Engineer: The binder covers a surface where hydrophobic helix residues lie beside strands and a loop bearing arginines. The target is an ArsR family transcriptional regulator from Limnoglobus roseus: MTDYQNARSLAEQLTALGEPTRLRIVAAIASTGPAAGPAAVGVLAERLALPLMNTSHHLGVLKGAGILIDRREGRSVVYSFAPGVFVPSRKDDELGTLHFGEWRISIGRTAGE

The starting minibinder has 65 residues: MNKQELAEKFLKKLAEDTGDIFDMVYKKVKKGEVTDEELADFLENHKDNFPEYADEFEETIKALR

A model of the two together, with the target as the first chain:
Amino acid sequence: MTDYQNARSLAEQLTALGEPTRLRIVAAIASTGPAAGPAAVGVLAERLALPLMNTSHHLGVLKGAGILIDRREGRSVVYSFAPGVFVPSRKDDELGTLHFGEWRISIGRTAGE
Amino acid sequence: MNKQELAEKFLKKLAEDTGDIFDMVYKKVKKGEVTDEELADFLENHKDNFPEYADEFEETIKALR
Repeated sequence: MTDYQNARSLAEQLTALGEPTRLRIVAAIASTGPAAGPAAVGVLAERLALPLMNTSHHLGVLKGAGILIDRREGRSVVYSFAPGVFVPSRKDDELGTLHFGEWRISIGRTAGE
Repeated sequence: MNKQELAEKFLKKLAEDTGDIFDMVYKKVKKGEVTDEELADFLENHKDNFPEYADEFEETIKALR
């Protein structure tokens, strides 16, 4: 990929993150713990107290930016981080790091969560 | 058949054949709780996971928009 195409992909990823609800969704997925397993739309909507259709829209935006992937898992459609995007932390003070090309965005831990 | 009724018929079929998210959305559409654009967006987000329904997804999305 060219240097311009790399910068364009990064810009799309940052734009997708630049929305409060999408930040909450990303943090929720990052914090699902060791299973780091895929999350269904209904589970995320309930956990975050968001309308179902609004949650579906934001997940689509995150998928379109290459931050999340979706797949059929049994009777459900579930979402997880795209390969290589989220690297869990071994440190107590952060959940992990989002990897967007050469850029790194650390996600901290909330005490008592 | 109006565009919402077309989409309800397709969602009912999907819910019966595949499962839970389509049943949840179908129920909301029956209650009048989903706009045309919200429904089209939802269908667009899921069409690639259900290639066996590709033509129905495309037809329904087009009707909603």

Analyst: All structures and binding effects here are predicted rather than measured. Binder helix 2 covers target V41, L52 and M53, while helix 3 and the following loop run from target M53 and H57 to R72. Each design builds on the best so far, the incumbent, and is compared with it.

Engineer: Binder E38 rests on target M53, and loop residue F50 on target R72 and V77. What does E38->L + F50->Y do?

Analyst: Predicted binding is about unchanged, so the start remains the incumbent. L38 only grazes target M53 and N54. Y50 keeps both contacts, suggesting that either aromatic ring fits.

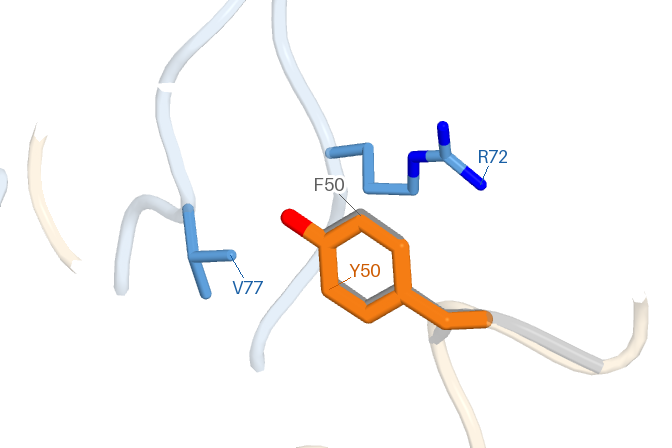
F50->Y beside target R72 and V77, with the old side chain gray, the new one orange and target residues blue. Each close-up shows one of several predicted models, with close polar atoms joined by dashes; some don't hold up in repeat predictions, and the text doesn't count them.

Engineer: And V25->M + E38->A + N49->E? Binder V25 and E38 touch target M53, while N49 hydrogen-bonds to target D70 and R72.

Analyst: It underperforms badly in silico. No reliable pose emerges. Glutamate may repel target D70, but the replacements near M53 could also matter.

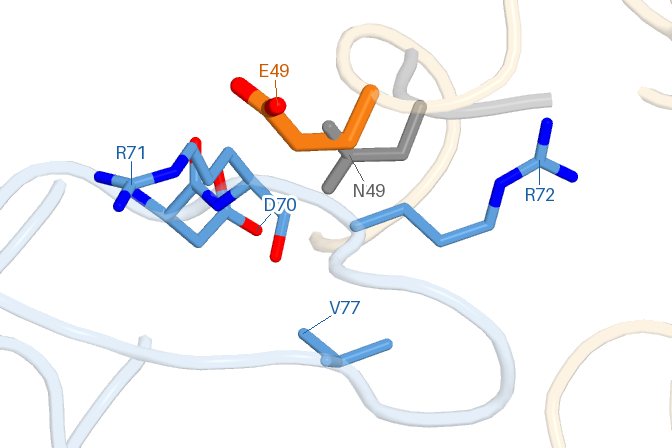
N49->E with target D70, R71, R72 and V77.

Engineer: In helix 1, binder T18 bonds through its backbone to target R75. What about T18->W + N49->H, which also changes target D70's partner?

Analyst: Predicted binding is weaker. W18 lies against target R72 and R75, and H49 keeps the bonds to D70 and R72, so the contacts don't explain the decline.

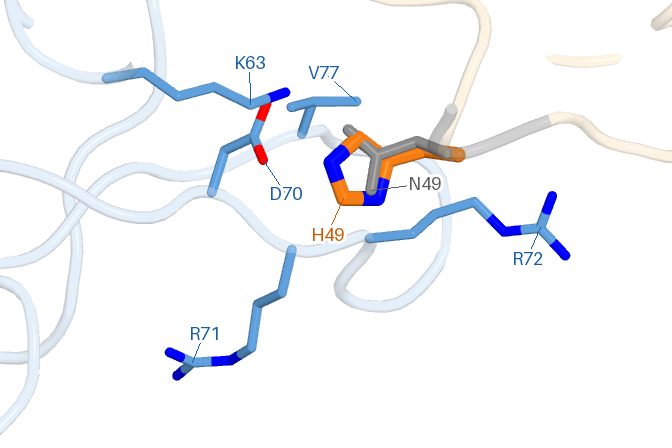
N49->H near target K63, D70 and R72.

Engineer: Binder N45 bonds to target S56 and K63, F50 meets target R72 and V77, and E52 forms a salt bridge with that arginine. How does N45->T + F50->M + E52->T fare?

Analyst: This design underperforms in silico. T45 keeps only the K63 bond, M50 skims R72, and the salt bridge disappears. Any of these losses could contribute.

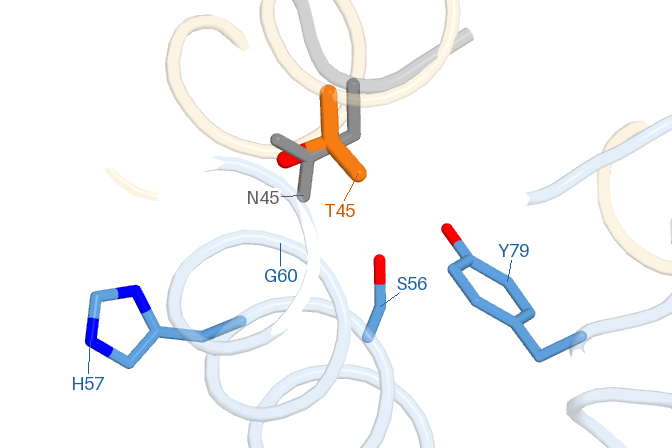
N45->T among target S56, H57, G60 and Y79.

Engineer: What of F42->R + F50->R, replacing the rings against target M53 and against target R72 and V77?

Analyst: Predicted binding is far weaker, with no dependable placement. Positive charges probably suit neither the methionine nor the arginine's surroundings.

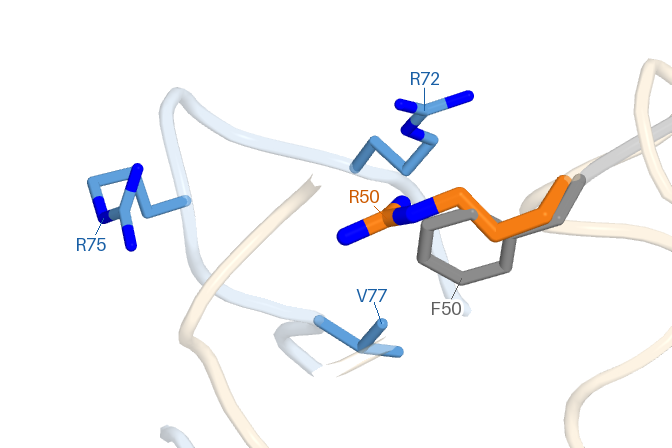
F50->R, laid onto the earlier design's pose, with target R72, R75 and V77.

Engineer: Binder A15, G19 and D20, in helix 1 and the next loop, each brush target R75. What follows from A15->E + G19->D + D20->Q?

Analyst: Weaker predicted binding. Q20 bonds to target S76, but the new acids hardly engage R75, and binder D41 loses its packing against target H57. Opposite charge nearby is apparently not enough.

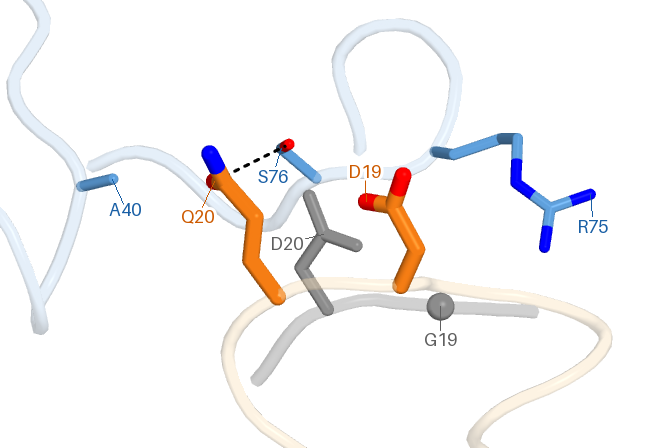
G19->D + D20->Q near target A40, R75 and S76.

Engineer: Binder I21 in helix 2 touches target V41 and L52, and H46 in helix 3 touches target V77. What about I21->D + H46->Q?

Analyst: It outperforms the start in silico and becomes the incumbent. D21 still meets V41, and Q46 meets V77, as binder N49 now does. Backbone bonding to target R75 shifts from binder T18 to A15 and D20. The loop may sit better, though neither replacement is isolated.

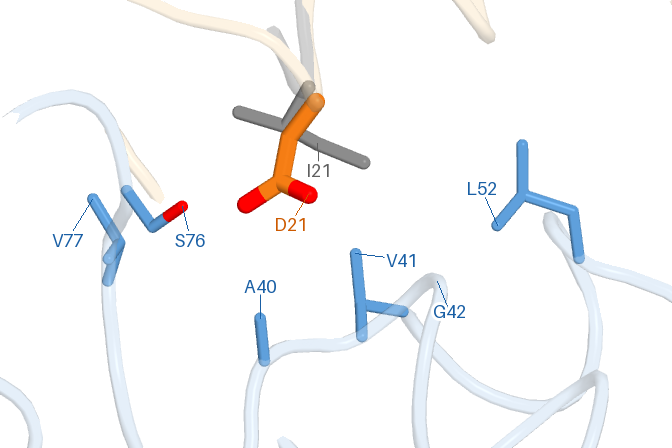
I21->D beside target V41, G42 and L52.

Engineer: Binder A15 now bonds to target R75, while D21 and K28 lean on target V41 and L52, respectively. And A15->W + D21->Y + K28->V?

Analyst: Predicted binding is much weaker. W15 and V28 make no lasting contact, Y21 meets target V77 instead, and binder D20 loses its R75 bond. The large rings may displace the loop.

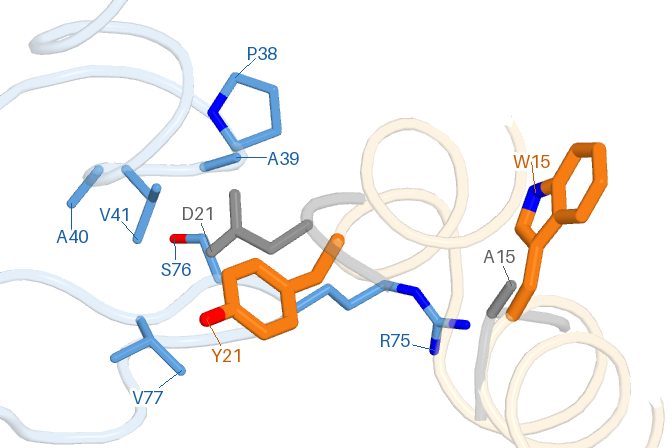
A15->W + D21->Y with target V41, R75 and V77.

Engineer: How about F50->D + E52->Y, at the ring on target R72 and V77 and the salt bridge beside it?

Analyst: It underperforms by a wide margin in silico. The pose is uncertain, plausibly because both ways of holding R72 go together.

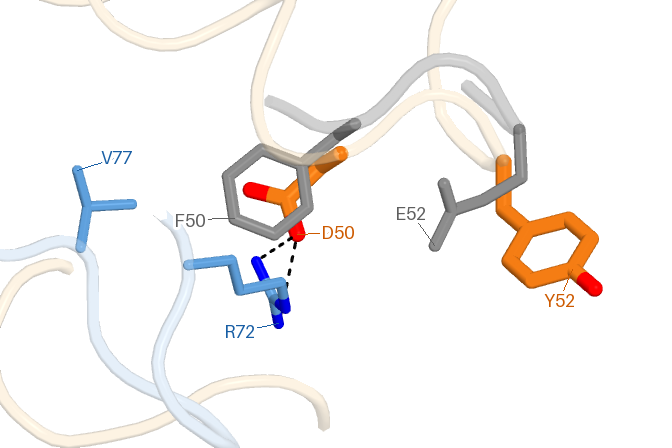
F50->D + E52->Y near target R72 and V77.

Engineer: Binder D17 and T18 lightly touch target R75, T18 also grazes R72, and M24 covers target G42 and L52. What does D17->E + T18->I + M24->L give?

Analyst: Stronger predicted binding, and a new incumbent. I18 lies against R75 and bonds to it through the backbone, while E17 and L24 make only glancing contact. Binder D21 gains hydrogen bonds to the backbone of target V41 and G42, and binder D20 to target S76. These gains seem to outweigh lost backbone bonds from binder A15, D20 and N45, but no single replacement can take credit.

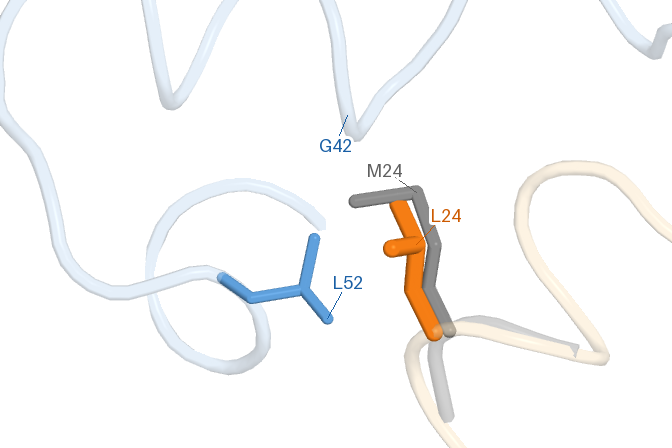
M24->L beside target G42 and L52.

Engineer: With binder F50 still on target R72 and V77, and E52 paired with that arginine, what about F50->L + E52->K?

Analyst: Predicted binding is far weaker. L50 reaches only R72, K52 finds no stable partner, and binder I18 loses its packing on target R75. Charge reversal and losing the flat ring may both hurt.

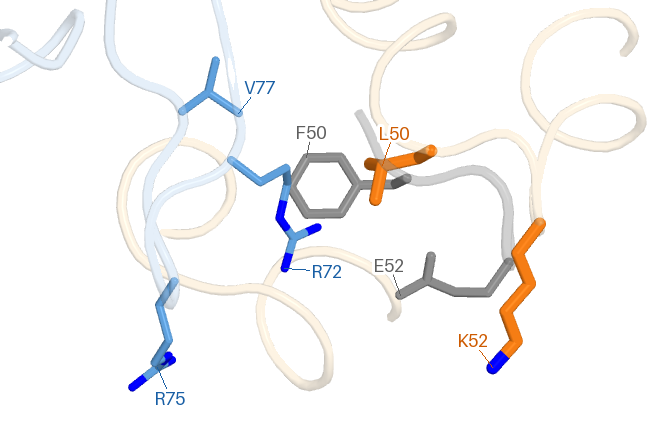
F50->L + E52->K with target R72, R75 and V77.

Engineer: Binder D21 bonds to the target backbone, and Q46 skims target V41, V77 and Y79. How does D21->F + Q46->N compare?

Analyst: In silico, it underperforms heavily. F21 rests on V77, and N46 brushes target S56 and V77. A phenyl ring cannot replace aspartate's hydrogen bonds, a likely cost.

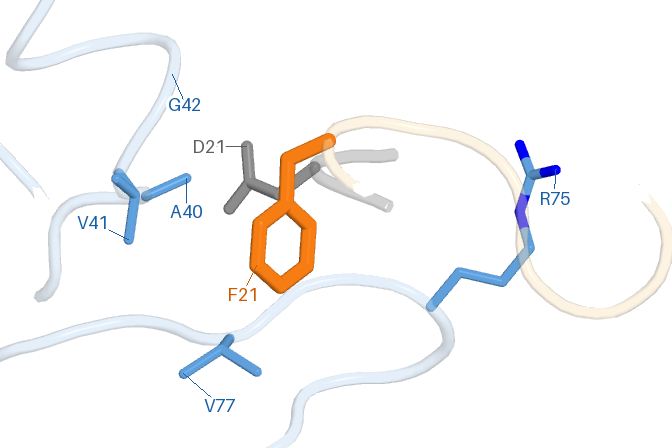
D21->F among target V41, G42 and V77.

Engineer: And K28->E + D41->P + F42->L? The old residues contact target L52, H57 and M53, respectively.

Analyst: Much weaker predicted binding results. E28 and L42 keep their partners, but P41 lets go of H57, and binder N45 bonds to target K63 instead of S56. Proline may distort helix 3.

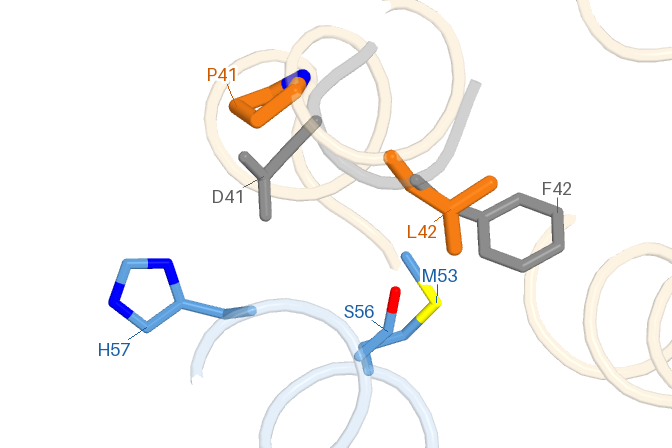
D41->P + F42->L near target M53, S56 and H57.

Engineer: Binder L39 just reaches target M53, while F50 sits on target R72 and V77. What happens with L39->K + F50->N?

Analyst: The design greatly underperforms in silico. K39 has no persistent contact, and N50 only grazes R72 and V77. A small amide probably cannot cover them as a ring does.

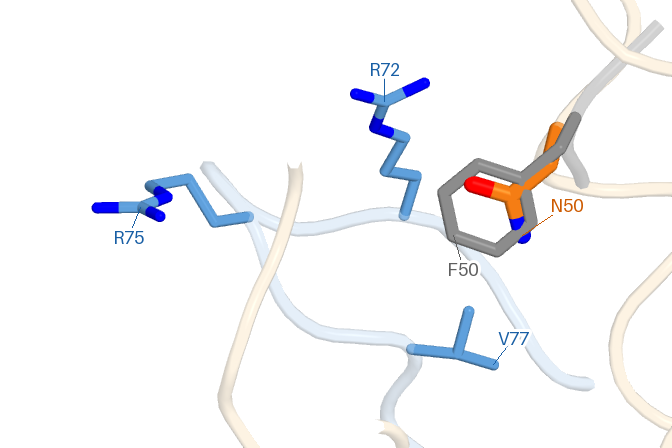
F50->N with target R72, R75 and V77.

Engineer: What about F42->D + F50->Y, changing the rings on target M53 and on target R72 and V77?

Analyst: Predicted binding is far weaker, and no trustworthy pose appears. Since Y50 is tolerated in an earlier design, the likelier cause is aspartate facing hydrophobic M53.

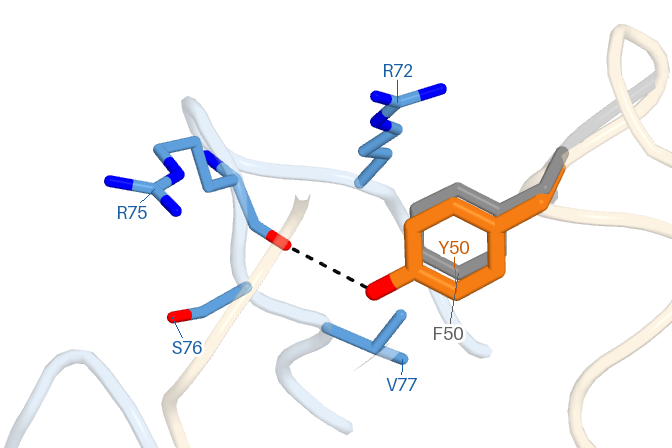
F50->Y beside target R72, R75, S76 and V77.

Engineer: Binder D20 bonds to target S76, and D41 both bonds to and rests against target H57. What does D20->G + D41->E do?

Analyst: It outperforms the incumbent in silico and takes its place. G20 gives up the S76 bond, E41 keeps both H57 interactions, and binder L24 settles against target L52. A more flexible loop or the longer acid could be responsible.

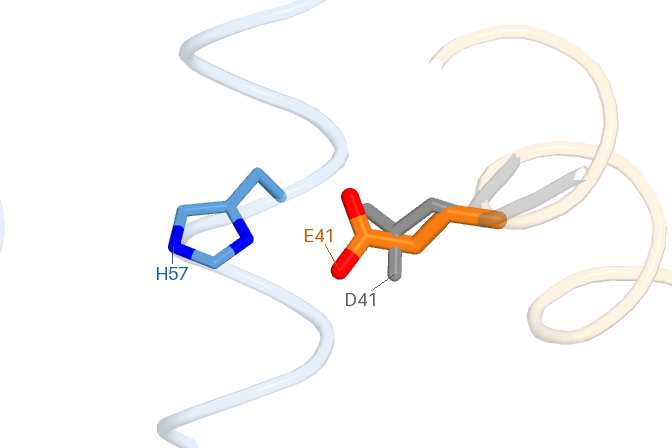
D41->E beside target H57.

Engineer: Which design is best overall?

Analyst: That one, with far stronger predicted binding than the start. It carries D17->E + T18->I + D20->G + I21->D + M24->L + D41->E + H46->Q: MNKQELAEKFLKKLAEEIGGDFDLVYKKVKKGEVTDEELAEFLENQKDNFPEYADEFEETIKALR

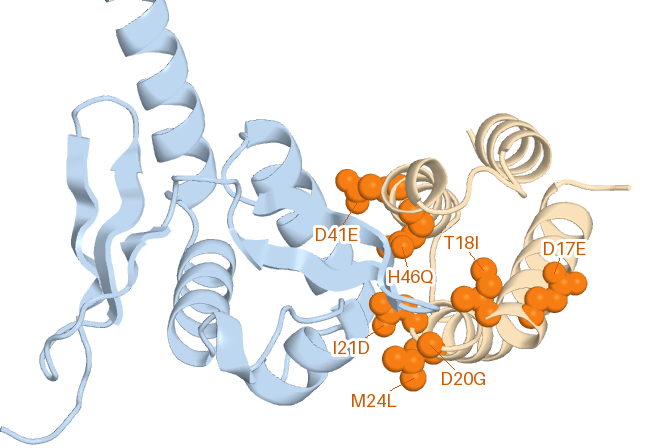
The whole final complex, with the target pale blue, the binder pale orange and side chains that differ from the start as orange spheres.

Engineer: What does this target want from a binder?

Analyst: The predictions favor hydrophobic cover for target L52 and M53, supplied by binder L24, V25, V34 and F42. They favor an aromatic ring at binder position 50 against target R72 and V77, with binder E52 pairing with that arginine and I18 lying along target R75. Polar side chains complete the interface: binder D21 bonds to the backbone of target V41 and G42, an acid at binder 41 to target H57, binder N45 to target S56, and binder N49 to target D70 and R72.

They disfavor designs with charge at binder 42, a nonaromatic residue at 50, no acid at 52, a bulky ring at 21 or proline at 41. Because the replacements come in groups, each preference remains an inference.